# Shaping a minibinder against Campylobacter HisH

The target is the imidazole glycerol phosphate synthase subunit HisH from Campylobacter.

Target sequence: MIGVIDYQAGNLNSVLKALDKIGVSNFLIQEKTAFQKAKKLILPGVGSFKEAMDSLKKLDFISVLKEEVLTHKKPILGICLGMQLFLEKGYEGGICNGLGFIEGEVIPFNENSNLKIPHIGWNDIEILKQEPLYQGISSKSDFYFVHSFYVKCNEEFISAKCDYGVQFCASLQKNNIYGVQFHPEKSQNLGLKLLENFLKV

Starting binder sequence: VSFFDDDDDDDDATDEEILEVIREHRDDIPVDPDSTERDIYAAHNDLIYKLIAQGRYFPVEKFMRVFRREMRRRVRELRRERAQ

All structures and binding outcomes described here are computational predictions, not measurements.

## The helices facing the target's K116 to W122

What does M64L do in the binder's third helix, where methionine rests against the target's W122? It is expected to hurt. The candidate has no reliable bound pose, so the reason is uncertain, though leucine's shape may fit poorly here.

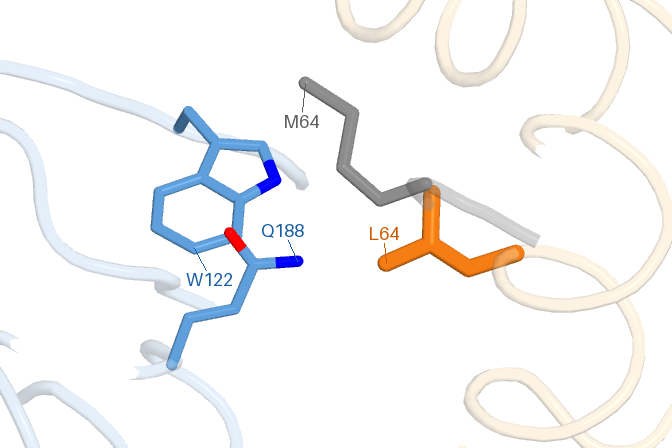
M64L beside target W122 and Q188, with the old side chain gray, the new one orange and target residues blue. In every panel, a dashed line is a polar contact in that particular model; a bond that most other predictions lack is treated as absent in the text.

How about D46A in the second helix, replacing an aspartate that only grazes the target's K116? This too should hurt, and the binder can no longer be placed with confidence. The negative charge may attract that lysine even without close contact.

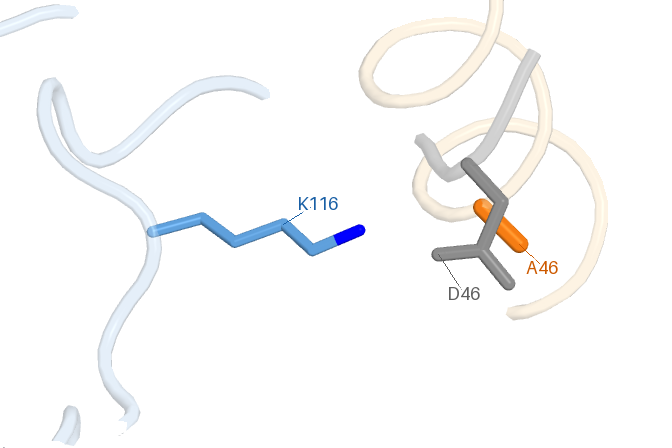
D46A near target K116.

What happens with N45E/E61A? The binder's N45 lies against target G121 and hydrogen bonds to the W122 backbone, while its E61 brushes target E185 and Q188. The pair is expected to hurt. No dependable pose emerges, and although losing the backbone bond is a plausible cause, neither substitution can be blamed alone.

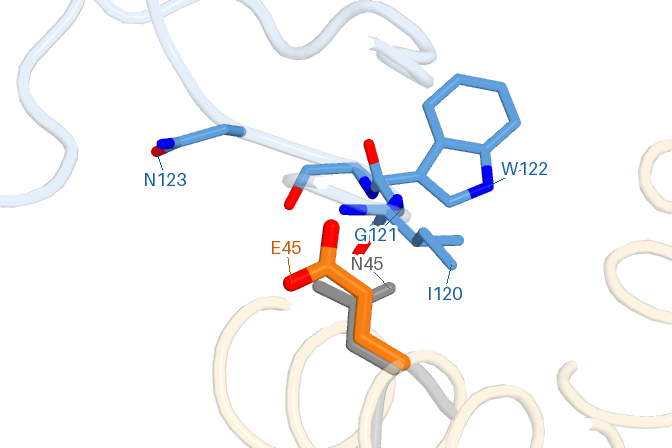
N45E laid onto the earlier pose, with target I120, G121, W122 and N123.

## The acidic loop and the salt bridges

Does D7S matter, given that this binder loop aspartate hydrogen bonds to the target's S14? Predicted binding stays about level, so the starting design remains the parent sequence. Serine merely skims target N11, while binder R38 gains a hydrogen bond to target N123. The bond to S14 seems dispensable.

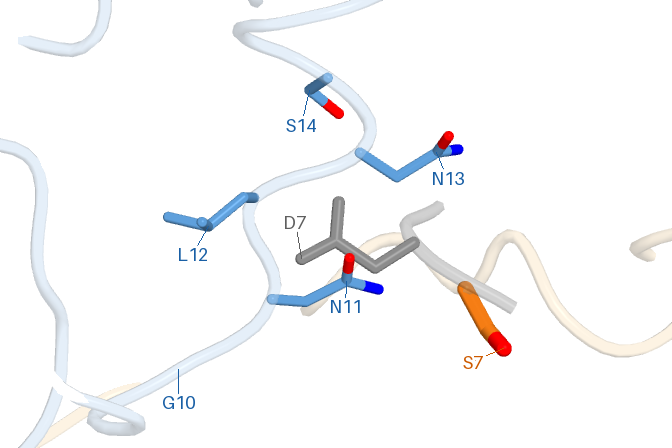
D7S beside the target stretch from G10 to S14.

What comes of D9Q/R38K? Binder D9 hardly reaches target K17, whereas R38 leans on target D124 and forms salt bridges with D124 and D142. The combination is expected to help and becomes the parent sequence. Q9 makes no lasting contact, but K38 keeps both bridges and adds a hydrogen bond to the target's K140 backbone. Lysine may suit this acidic patch better, though the two substitutions are not tested separately.

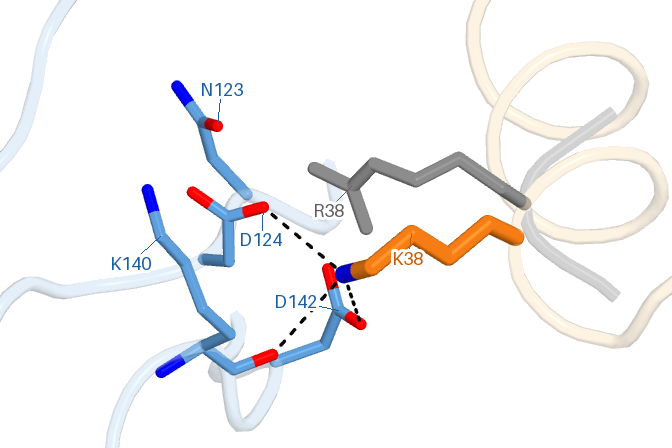
R38K among target N123, D124, K140 and D142.

And D5H, at a loop aspartate that now lightly touches target N11 and V46? Little change is expected, and it is not kept. Histidine finds no steady partner, while binder E61 settles against target K186. Such faint contacts probably leave little to lose.

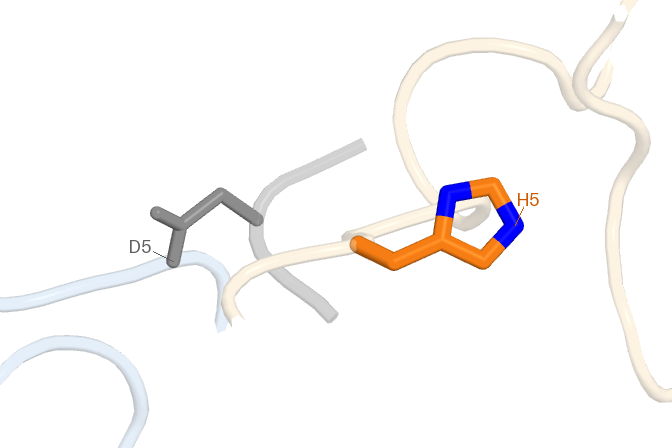
D5H with the old binder laid onto the new pose and no target residue close enough to draw.

What about V1Q, where the binder's first residue glances off target G47, P118, V146 and S148? The prediction is much the same, and the parent sequence stays. Glutamine holds no stable contact. Binder K38 also loses its bond to target K140, suggesting that this bond is not decisive.

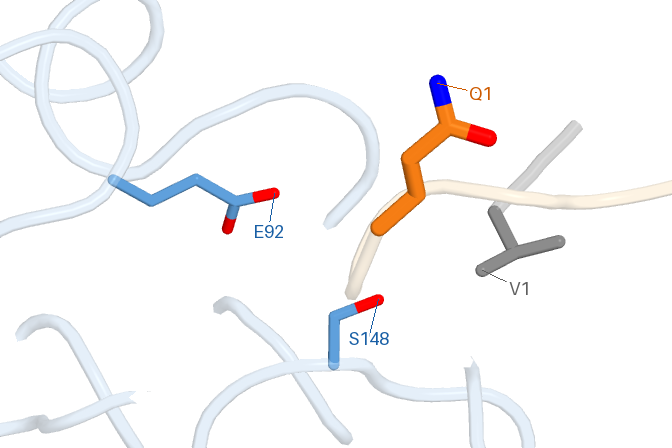
V1Q near target E92 and S148, with the old binder laid onto the new pose.

## Around the target's I120 and W122

How does Y49R fare? This binder tyrosine sits against target K116 and I120, and hydrogen bonds to Y164 and the backbones of P118 and I120. The substitution is expected to be roughly neutral and is left behind. Arginine retains the K116 contact and the P118 bond, while binder K38 loses its K140 bond. New contacts may compensate: binder I52 meets target I120, and binder D5 and E61 engage target K186.

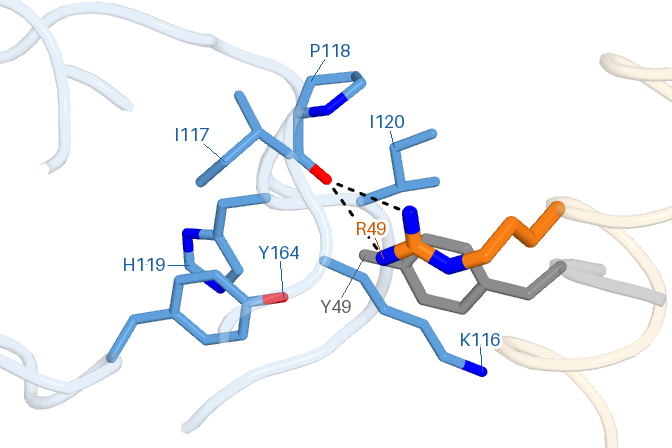
Y49R beside target K116, P118, I120 and Y164.

What does M64Q make of the methionine's place against target W122? It is expected to help greatly, and it joins the parent sequence. Glutamine still lies on W122, and adds hydrogen bonds to target Q188 and the K186 backbone. Elsewhere, binder D6, D7 and H44 gain contacts with target N11, S14 and W122 respectively, while binder R68 gives up its bond to Q188. The gain may reflect a better overall fit as much as the new bonds.

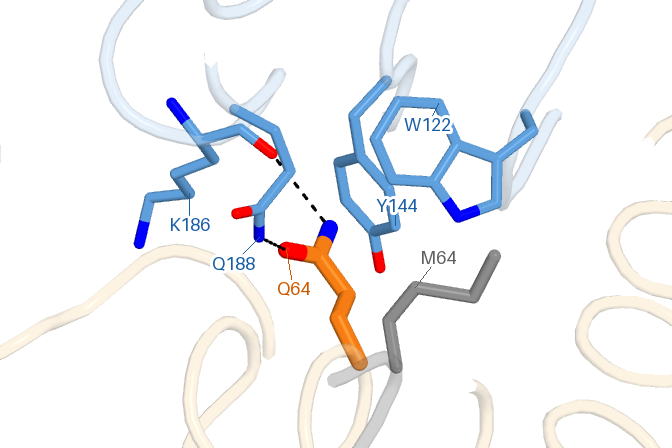
M64Q among target W122, Y144, K186 and Q188.

What if D6N/Q64V replaces that glutamine along with binder D6, which hydrogen bonds to target N11? Binding is predicted to hold steady, and the parent sequence is unchanged. N6 makes only faint contacts, while V64 nestles against target W122, Y144 and Q188. Binder H44 gains a bond to Y144, and binder E61 loses contact with target S14 and K186. Snug packing may stand in for glutamine's hydrogen bonds, though the paired substitution clouds that reading.

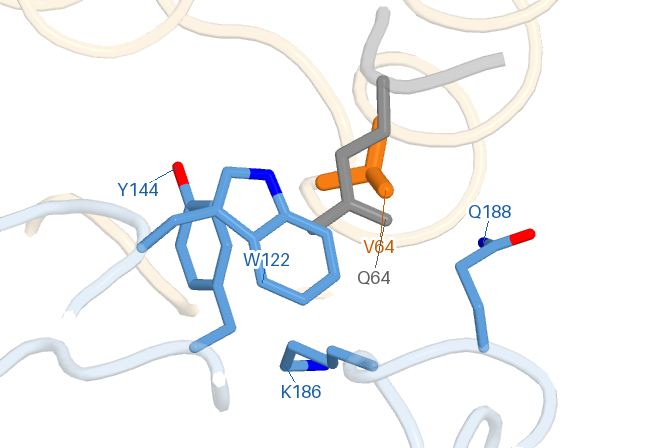
Q64V among target W122, Y144, K186 and Q188.

What follows from Y41H, where the binder's tyrosine rests on target W122 and D142? The candidate is expected to help and becomes the parent sequence. Histidine preserves both contacts and adds a hydrogen bond to D142, so its smaller ring plausibly suits both the tryptophan and the carboxylate. Binder F3 and F4 also meet target P118, and H44 meets target Y144, while the loop loses bonds to target N11 and S14.

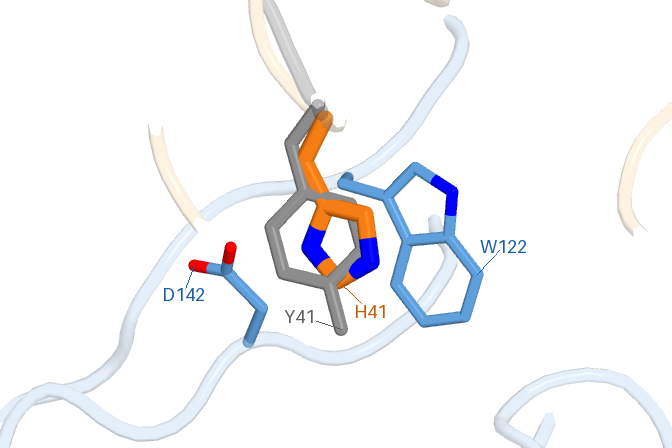
Y41H beside target W122 and D142.

How does N45M play out, at the asparagine that touches target G121 and bonds to the W122 backbone? It is expected to hurt badly, leaving no trustworthy pose. Methionine is longer and lacks an amide. Together with the earlier candidate containing N45E, this suggests that the target's backbone needs a short polar partner here.

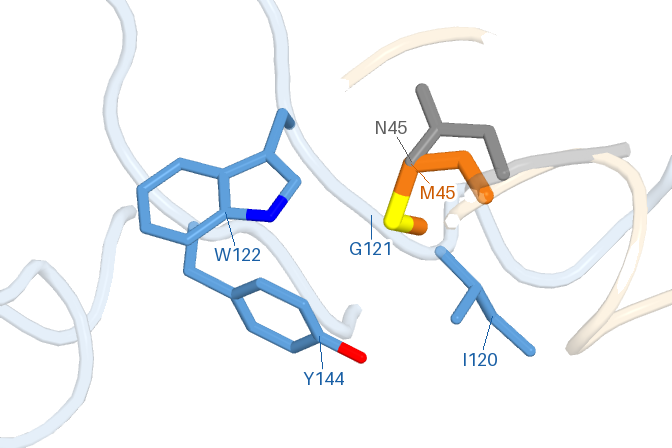
N45M laid onto the earlier pose, with target I120, G121, W122 and Y144.

## The binder's N-terminal loop

Does Q9N make a difference at a position with no stable target contact? Essentially none is expected, and Q9 stays. Asparagine is just as unengaged, which probably explains the result, although binder F3 slips off target P118.

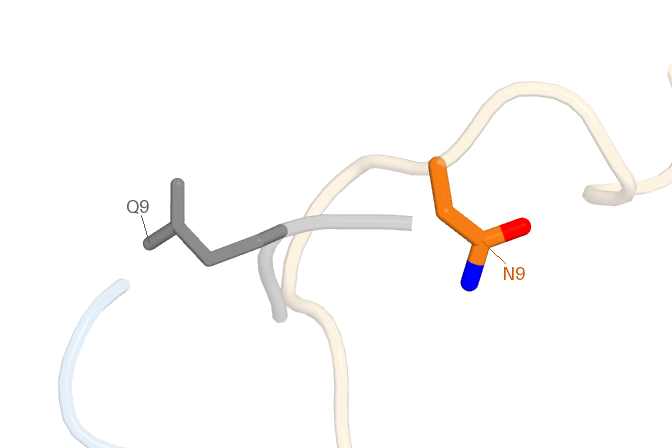
Q9N with the old binder laid onto the new pose and no target residue within drawing range.

What of D8S, where the aspartate just reaches target N11? Predicted binding again holds level, and the substitution is dropped. Serine makes the same slight contact. Binder F3 leaves target P118 and binder D6 loses a salt bridge to target K186, so neither interaction looks essential.

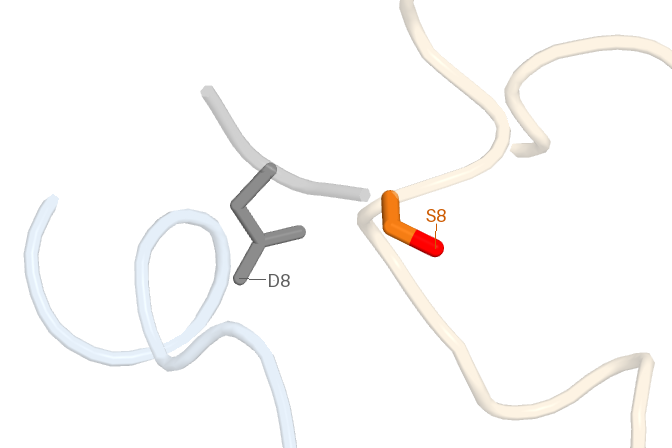
D8S with the old binder laid onto the new pose and no target residue near enough to show.

What does F3L/F4S do, when both phenylalanines lie on target P118 and F4 also covers I120 and V146? It is expected neither to help nor to hurt, and is not carried forward. Neither new residue keeps a regular contact, and binder D5 and D6 let go of target V46 and K186. The helices apparently provide most of the predicted grip.

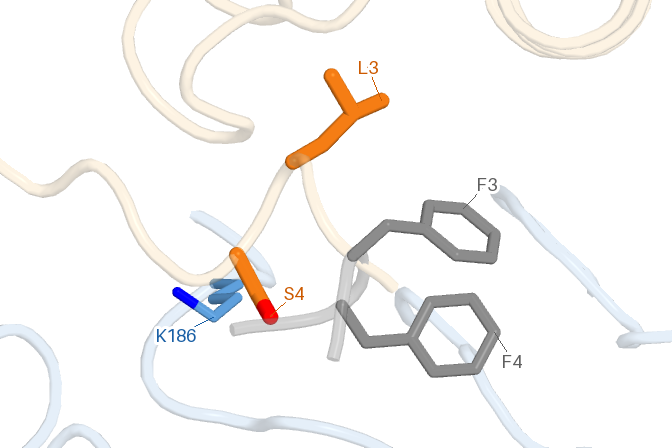
F3L/F4S with target K186, the old binder laid onto the new pose.

## The face of the second helix

What is the effect of I48F, which enlarges a binder side chain that scarcely meets target I120? It is expected to hurt. Phenylalanine does press against I120, but binder F3 and F4 come off target P118. Since those loop contacts seem expendable, the contacts alone do not explain the result.

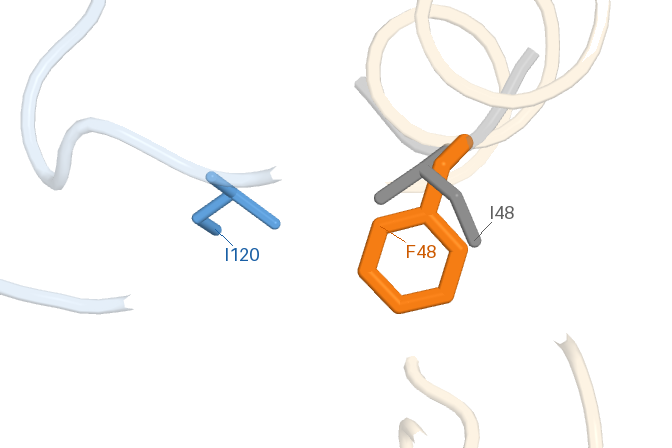
I48F next to target I120.

How about H41M, replacing the histidine that lies on target W122 and hydrogen bonds to D142? This should hurt a great deal. Methionine touches both residues but loses the bond. Binder H44 also leaves target Y144, and the loop trades contacts with target V46 for ones with K186. Nonpolar contact alone seems insufficient at position 41.

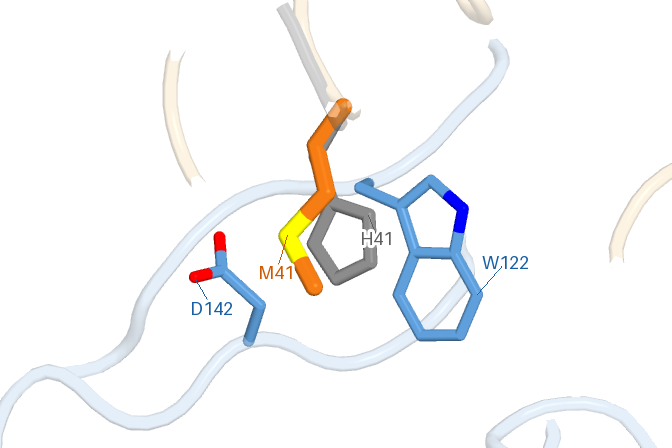
H41M beside target W122 and D142.

And H41K, which puts a positive charge in that same spot by target W122 and D142? It is expected to hurt, so H41 stays. Lysine contacts both and forms salt bridges with target D124 and D142, but the pose shifts and the binder's phenylalanines lose contacts with target P118 and I120. With tyrosine, histidine, methionine and lysine all compared, a compact polar ring appears to matter more than charge.

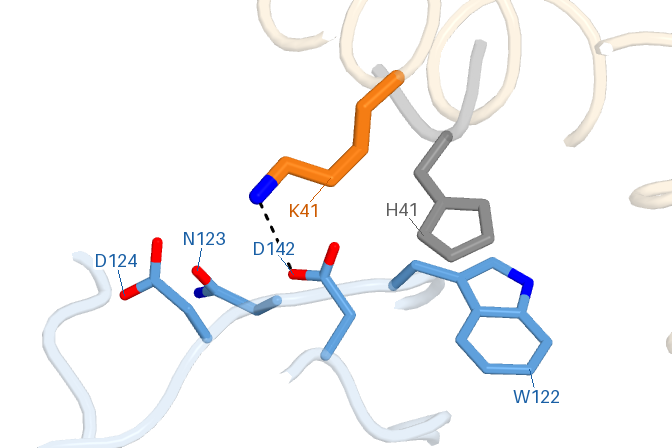
H41K among target W122, N123, D124 and D142.

## The whole interface

The best design carries D9Q/R38K/Y41H/M64Q. It has a confidently modelled interface and is predicted to bind far better than the starting design.

Its sequence: VSFFDDDDQDDDATDEEILEVIREHRDDIPVDPDSTEKDIHAAHNDLIYKLIAQGRYFPVEKFQRVFRREMRRRVRELRRERAQ

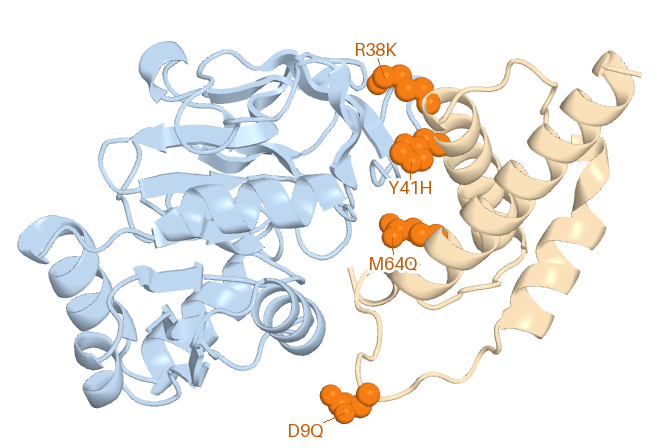
The final complex, with the target pale blue, the binder pale orange and the side chains that differ from the start as orange spheres.

The predictions favor a binder whose second and third helices gather around the target's W122. At binder position 41 they prefer histidine, which touches the tryptophan while bonding to target D142. At 45 they prefer asparagine, paired with the W122 backbone. At 64 they favor glutamine, with valine comparable when accompanied by D6N. A positive residue at 38 complements target D124 and D142, with lysine favored in combination with D9Q, and binder D46 is worth keeping despite its light contact.

The N-terminal loop tolerates varied substitutions, and position 49 accepts arginine. The predictions argue against methionine at 41 or 45 most strongly, and also against lysine at 41, alanine at 46, phenylalanine at 48 and leucine at 64.